The target was a DUF2141 domain-containing protein from Ruegeria.

Target sequence: MIKTAFFAGLMALAASQATAGDIQIDITGVDAGRGGVIHVLAFDDKTAFDQSQMAKIVGYAKIPASGSTVSGTLENQKPGQLAIMIHHDQNDNGQFEMKGPIPQEGWAYSKGAGVRSLPAFEDAAIEYDGNTSSLGLKMNYAN

Starting nanobody, numbered sequentially along the chain: DVQLQASGGGSVQAGGSLRLSCVASQNFKRMLPWGWYRQVPGSQRERVALIFGQASAYAGSVEGRFTISRDNAKNSIYLQMNNLKPEDSAVYYCRAFDSDSYWGQGTQVTVSS

In silico complex, binder last:
Amino acid sequence: MIKTAFFAGLMALAASQATAGDIQIDITGVDAGRGGVIHVLAFDDKTAFDQSQMAKIVGYAKIPASGSTVSGTLENQKPGQLAIMIHHDQNDNGQFEMKGPIPQEGWAYSKGAGVRSLPAFEDAAIEYDGNTSSLGLKMNYAN
Amino acid sequence: DVQLQASGGGSVQAGGSLRLSCVASQNFKRMLPWGWYRQVPGSQRERVALIFGQASAYAGSVEGRFTISRDNAKNSIYLQMNNLKPEDSAVYYCRAFDSDSYWGQGTQVTVSS
Repeated sequence: MIKTAFFAGLMALAASQATAGDIQIDITGVDAGRGGVIHVLAFDDKTAFDQSQMAKIVGYAKIPASGSTVSGTLENQKPGQLAIMIHHDQNDNGQFEMKGPIPQEGWAYSKGAGVRSLPAFEDAAIEYDGNTSSLGLKMNYAN
Repeated sequence: DVQLQASGGGSVQAGGSLRLSCVASQNFKRMLPWGWYRQVPGSQRERVALIFGQASAYAGSVEGRFTISRDNAKNSIYLQMNNLKPEDSAVYYCRAFDSDSYWGQGTQVTVSS
């Protein structure tokens, strides 16, 4: 019995651009008294996320730390897996303050990952469908 | 007003080199992503290089041939383009990630075979 499963011409992949959409990011638990800004970074690649390869982000927003709840938008995000990392840069100096064993600034990850340890991509990744949507994250502080 | 001026484009033969420059009217912020993008007419704009803090990354099609760098004292980023190929022909733009400003005219790079 021969299994004849040759489909020539199955390819329509290149004609279908991925639909892209905006994701509103709502951040709660922000300590506005610390000042500064909040960086929102999106990754769609496991290696880039796991190794903090910041130049391989696919989305970015910078949000003033102006209240206990703040919002920003990740624009034009393609469907697929997406992990979101948030950093409260209290000095607005453009540096991650990760000196020593204790984080010095606020952080959050999608799906509430990373509260007790650095998450892997799989711990934080959501499945984004390409539609306009919103996502809530809660800021964490060690001090 | 922040203005971004990209320059250094031109015509070269395949295998040649060009260096693009982009200067901003204000100081670059280290934790703001800055990048080079390119667009061929009729295609979507693509990111070819990004610098963010101490990190840089490249599109696969240019990795090993292009180098992005930043000089904070001159408020400039650069794109060194080596071993240019005809498919590198495009209008090149520089832009920060969070900028909604006009992309500007860009700088034309034309690589002939």

All structures and changes in binding reported here were predicted, not measured.

## Mutant 1

P was changed to V at binder position 33 in CDR1, where the proline lay against target I57 and Y60. The binder bearing V33 was predicted to outperform the starting design and became the parent, the design on which further substitutions were made.

V33 touched only Y60. Binder R30 gained a backbone hydrogen bond to target K62 and F52 reached target A55, while M31 and L32 lost packing contacts. Removing the rigid proline may have let the loop settle differently.

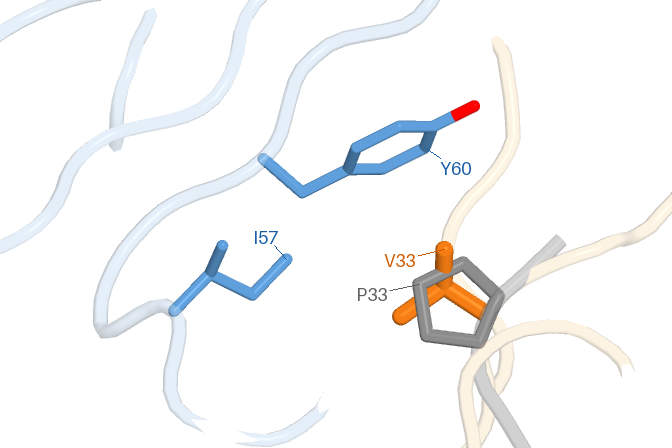
P to V at binder position 33 near target I57 and Y60, with the old side chain gray, the new one orange and target residues blue. Only one of the repeated predictions is pictured each time, with dashes for its possible hydrogen bonds; the text follows the consensus of the predictions, so the two can differ.

## Mutant 2

The substitutions were L to G at position 50, F to R at 97, S to G at 99 and S to A at 101. Binder L50 had rested on target A55 and I57 and F97 on Y60, while S99 grazed K62 and P64 and S101 grazed E75.

Together they sharply lowered predicted affinity, and the parent was kept. No reliable complex emerged. Losing two hydrophobic side chains from the interface was a plausible cause, though neither was tested alone.

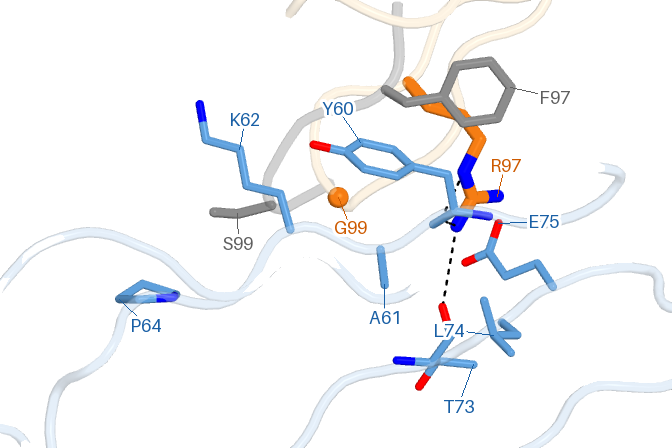
F to R at 97 and S to G at 99, with target residues including Y60, K62 and P64.

## Mutant 3

This mutant combined R to D at position 30, D to L at 98, and S to N at both 99 and 101. Binder R30 had formed a salt bridge with target D92 and a backbone hydrogen bond to K62, and binder D98 a salt bridge with K62. The serines made only glancing contacts.

Affinity was estimated to be far below the parent's, and the substitutions were dropped. The binding mode was unresolved. Both salt bridges were ruled out chemically, and an acid at 30 might have repelled target D92.

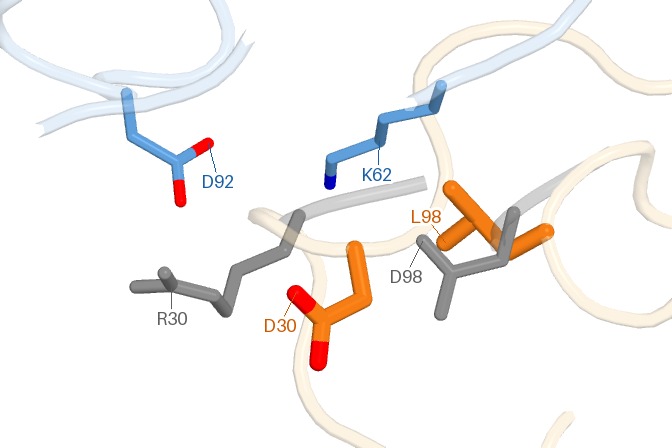
R to D at 30 and D to L at 98, overlaid on the parent's pose beside target K62 and D92.

## Mutant 4

S was changed to T at binder position 101 in CDR3, which had lightly touched target E75. The binder bearing T101 underperformed the parent in the prediction and was discarded. The threonine formed a hydrogen bond to E75, so the contacts did not explain the loss.

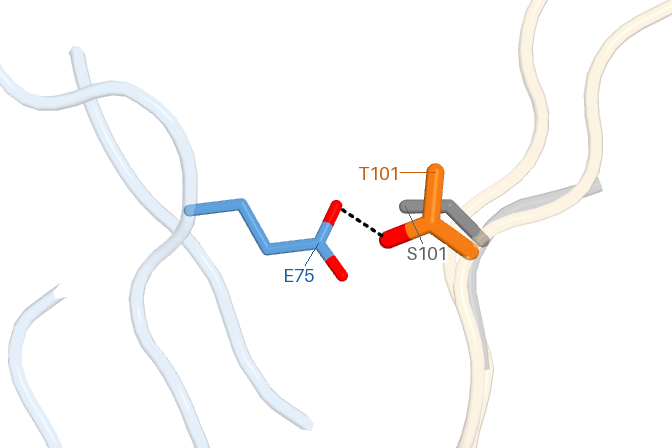
S to T at 101 beside target E75.

## Mutant 5

The substitutions were R to K at position 30, A to E at 55 and S to E at 99. Binder R30 had bonded to target D92 and K62, although its charge lay near that of K62. Binder A55 had brushed target A55, and S99 had brushed K62 and P64.

The combination greatly raised predicted affinity and became the parent. K30 kept both bonds without the close approach of like charges. E55 hydrogen-bonded to the backbone of target M54 and A55, and E99 lay against P64. Relieved repulsion and new contacts could each have contributed.

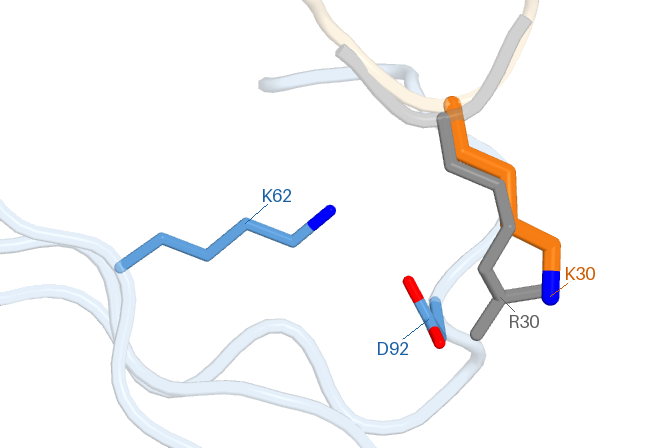
R to K at 30 with target K62 and D92.

## Mutant 6

E was changed to Y at position 55, R to V at 95 and S to D at 101. Binder E55 had bonded to the backbone of target M54 and A55, R95 had formed a salt bridge with target E75, and S101 had grazed E75.

The variant's estimated affinity fell far below the parent's, and it was set aside. It could not be placed reliably on the target. Removing a positive partner of E75 while adding an acid nearby was probably unfavorable, as was losing the carboxylate at 55.

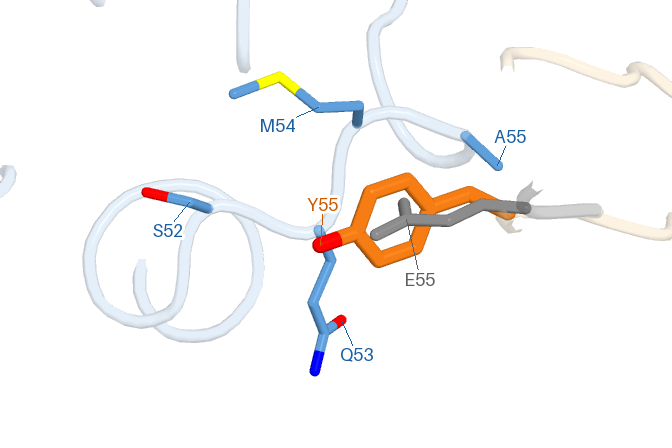
E to Y at 55, overlaid on the parent's pose beside target S52, Q53, M54 and A55.

## Mutant 7

This mutant carried S to E at position 56, A to M at 57 and F to L at 97. Binder S56 had skimmed target A55, A57 had sat against A55 and K56, and F97 against Y60.

The binder was predicted to underperform the parent by a wide margin and was not retained. No dependable pose was found. The larger residues may have crowded the target loop, but their effect could not be separated from that of L97.

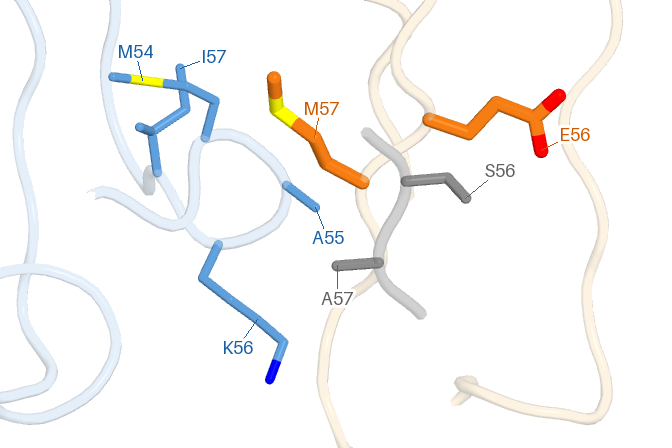
A to M at 57 and S to E at 56, with target M54, A55, K56 and I57.

## Mutant 8

S was changed to T at binder position 56 in CDR2, in marginal contact with target A55. Predicted affinity was essentially unchanged, and the parent stood. The threonine also only skimmed A55, suggesting that its extra methyl group found little to engage.

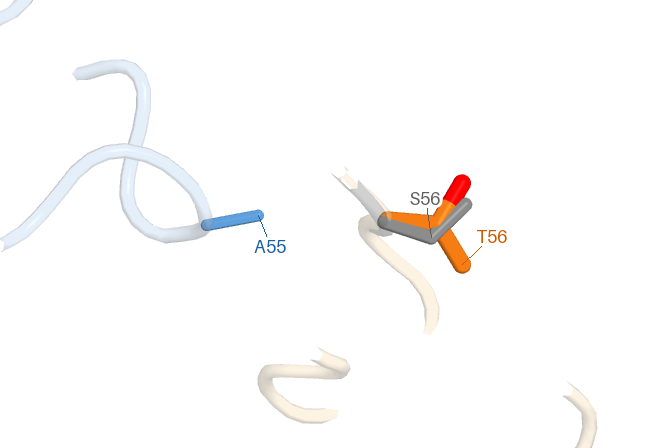
S to T at 56 beside target A55.

## Mutant 9

F was changed to V at binder position 52 in CDR2, where the ring had lain against target L41, M54, A55, I57, Y60 and F96. Affinity was estimated to be close to the parent's, and F52 was kept.

The valine reached only M54 and A55. The ring's wider contacts thus appeared to add less than their extent suggested.

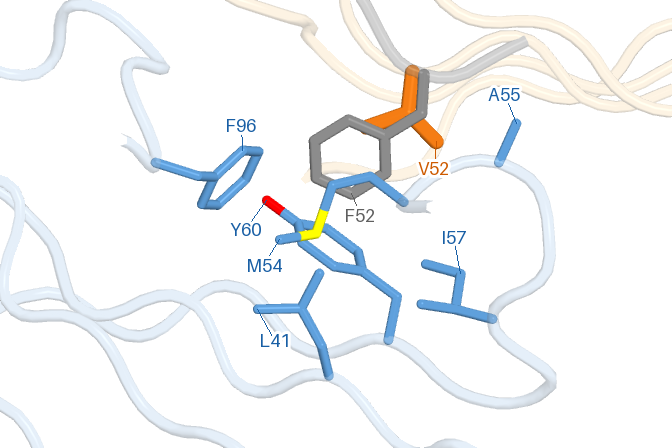
F to V at 52 with target L41, M54, A55, I57, Y60 and F96.

## Mutant 10

The substitutions were F to Y at position 52, E to F at 55, F to Q at 97 and E to D at 99. Binder F52 had occupied the hydrophobic patch around target L41 and I57, and E55 had bonded to the target backbone. F97 had touched target Y60, and E99 had touched P64.

The binder bearing them fared far worse than the parent in the prediction and was dropped. Its placement was uncertain. Polar groups at hydrophobic contacts and the loss of E55's hydrogen bonds were both possible causes.

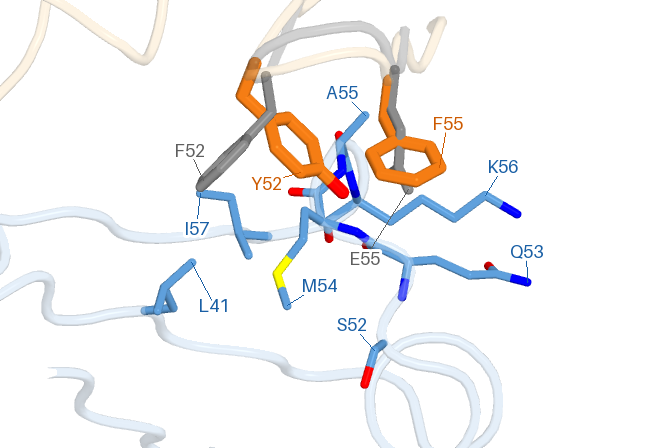
F to Y at 52 and E to F at 55, overlaid on the parent's pose near target residues including L41, M54, A55 and I57.

## Mutant 11

K was changed to A at position 29, W to F at 34, A to D at 57 and F to M at 97. Binder K29 and W34 had no persistent target contact, whereas A57 lay against target A55 and K56, and F97 against Y60.

These substitutions raised predicted affinity and were carried forward. D57 kept the alanine's contacts and added a salt bridge to target K56, a plausible but unisolated source of the gain. M97 still met Y60, and A29 and F34 stayed off the target. Binder E55 and D98 gained packing, while K30 lost its backbone bond to target K62 and L50 its contact with I57.

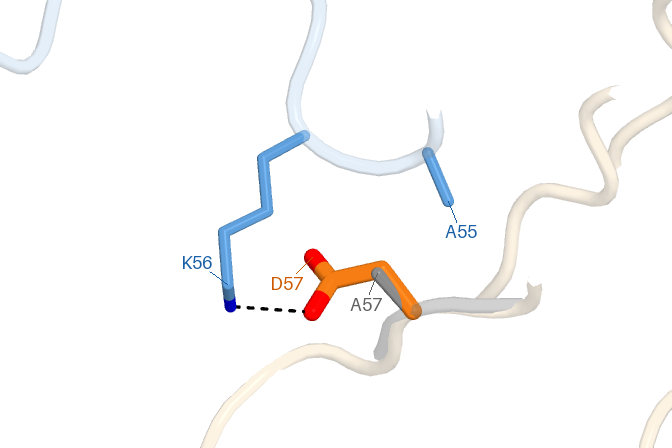
A to D at 57 with target A55 and K56.

## Mutant 12

This mutant combined F to Y at position 52, D to Y at 57 and D to K at 98. Binder F52 had covered the hydrophobic patch, while D57 and D98 had formed salt bridges with target K56 and K62, respectively.

Estimated affinity was much lower than that of the parent, which was kept. No convincing complex was obtained. Both target lysines lost their acidic partners, and K98 may have repelled K62.

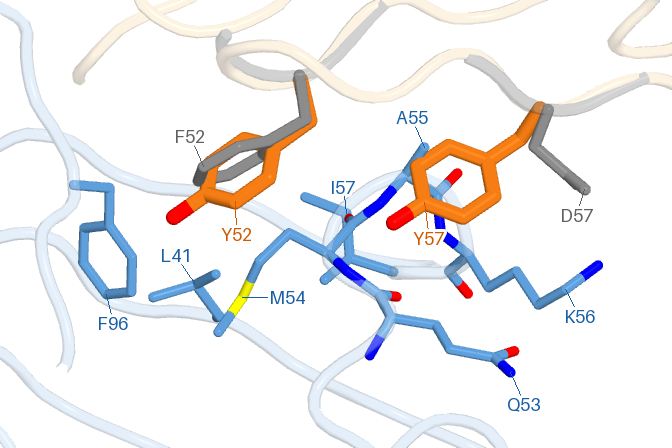
F to Y at 52 and D to Y at 57, overlaid on the parent's pose near target residues including L41, M54, K56 and I57.

## Mutant 13

The substitutions were M to I at position 31, Q to T at 54 and D to K at 100. None of these binder residues had a lasting target contact. The mutant was predicted to outperform the parent and replaced it.

I31 and T54 remained off the target, and K100 just reached target E75. Binder K30 regained bonds to target K62 and D92 and L50 again met I57, while E55, D98 and E99 lost some packing. Charge reversal near the acidic E75 may have helped, as may indirect loop adjustments.

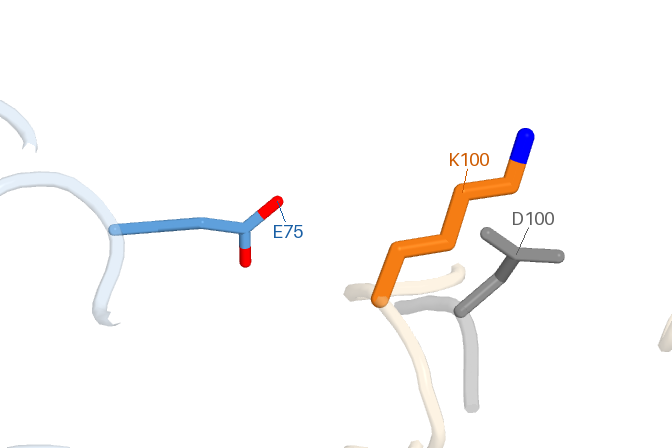
D to K at 100 beside target E75.

## Mutant 14

L was changed to I at position 32, F to W at 52 and K to I at 100. Binder L32 had rested on target G94, F52 on the hydrophobic patch, and K100 had grazed E75.

The set lowered predicted affinity and was discarded. W52 met the same residues as the phenylalanine, but I32 only brushed G94 and I100 left the target. Binder E99 regained target P64, while S101 lost a backbone hydrogen bond to E75. Weaker contact at G94 and E75 may have accounted for the decline.

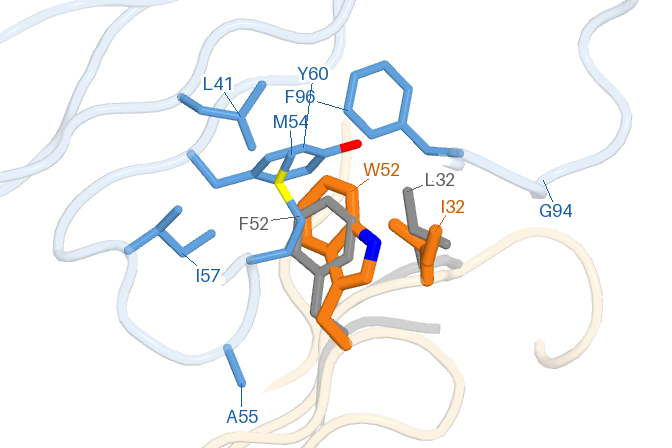
F to W at 52 and L to I at 32, with target residues including L41, I57, Y60 and G94.

## Mutant 15

This mutant carried F to L at position 52, M to V at 97 and K to Y at 100. Binder F52 had lain on the hydrophobic patch, M97 on target Y60, and K100 near E75.

Affinity was estimated to be lower than the parent's, so the parent remained. L52 touched target M54, I57 and F96, V97 still met Y60, and Y100 made no stable contact. Binder L32 and E99 gained packing and L50 lost some, while D98 and S101 lost backbone hydrogen bonds to target K62 and E75. Since V52 had been tolerated, the CDR3 changes seemed a likelier cause than reduced size at 52.

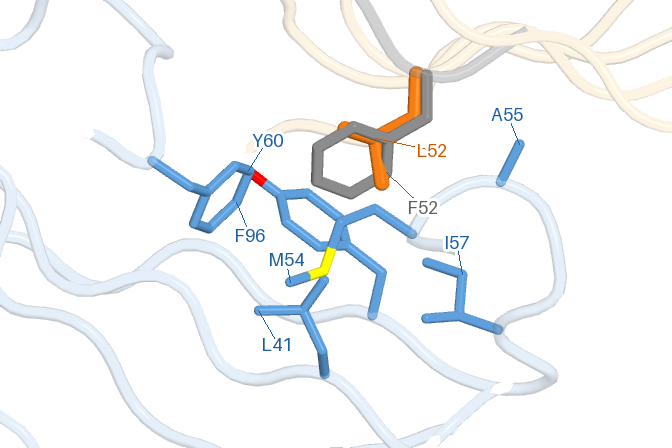
F to L at 52 with target L41, M54, A55, I57, Y60 and F96.

## Mutant 16

M was changed to Y at binder position 97, which lay against target Y60. The binder bearing Y97 was predicted to perform like the parent, and M97 was kept. The tyrosine preserved the contact, suggesting that either a ring or a flexible hydrophobic chain could cover Y60.

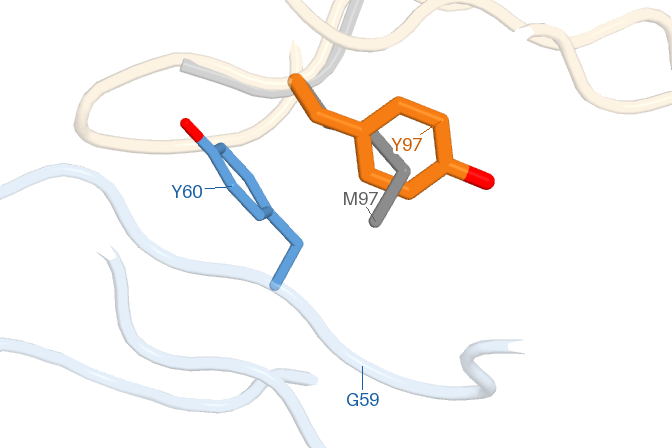
M to Y at 97 with target G59 and Y60.

## Mutant 17

D was changed to W at binder position 98, which had held target K62 through a salt bridge and a hydrogen bond between backbones. Predicted affinity stayed about the same, and the substitution was not adopted.

W98 kept the backbone bond and lay against K62. This packing may have offset the lost salt bridge, along with the loss of binder K30's bridge to target D92 and L32's contact with G94.

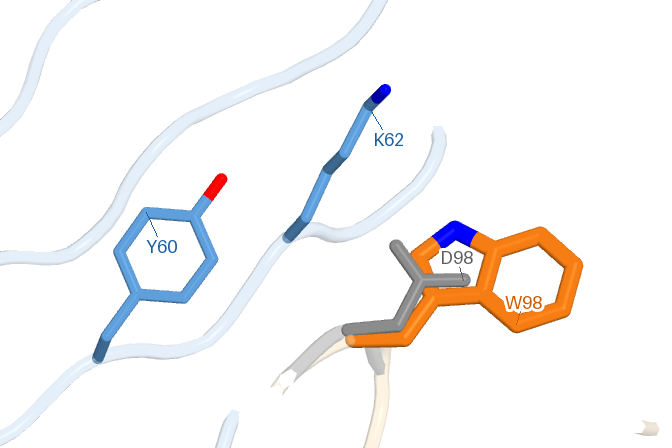
D to W at 98 with target Y60 and K62.

## The final design and the target's preferences

Mutant 13, which also carried the substitutions of mutants 1, 5 and 11, was the best design. It had a confidently modelled interface and far higher predicted affinity than the starting nanobody.

Final sequence: DVQLQASGGGSVQAGGSLRLSCVASQNFAKILVFGWYRQVPGSQRERVALIFGTESDYAGSVEGRFTISRDNAKNSIYLQMNNLKPEDSAVYYCRAMDEKSYWGQGTQVTVSS

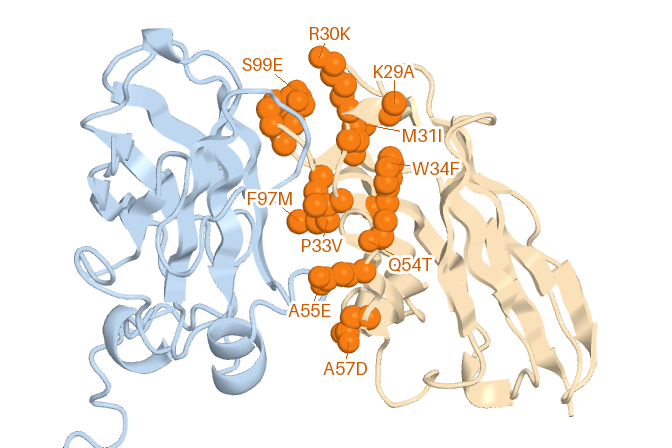
The final complex, with the target pale blue, the binder pale orange and side chains that differ from the start as orange spheres.

The predictions favored hydrophobic side chains over target L41, M54, A55, I57 and Y60, supplied by binder V33, L50, F52 and M97, with L32 against target G94. Size was somewhat flexible, since V served at 52 and Y at 97.

Around this patch, the favored designs matched the target's charges: binder K30 with D92, D57 with K56, D98 with K62, and R95 and the more peripheral K100 with E75. Binder E55 and R47 hydrogen-bonded to the target backbone at M54, A55 and I57, and S101 to E75. Binder positions 30 and 98 also held K62 through their backbones, and W could replace the acid at 98.

The clearest single substitution to avoid was S to T at 101. The predictions also disfavored combinations that put like charges against target D92, K62 or E75, replaced E55 with an aromatic residue, stripped L50, placed Y at 52, or put R or Q at 97, although none of these changes was tested alone.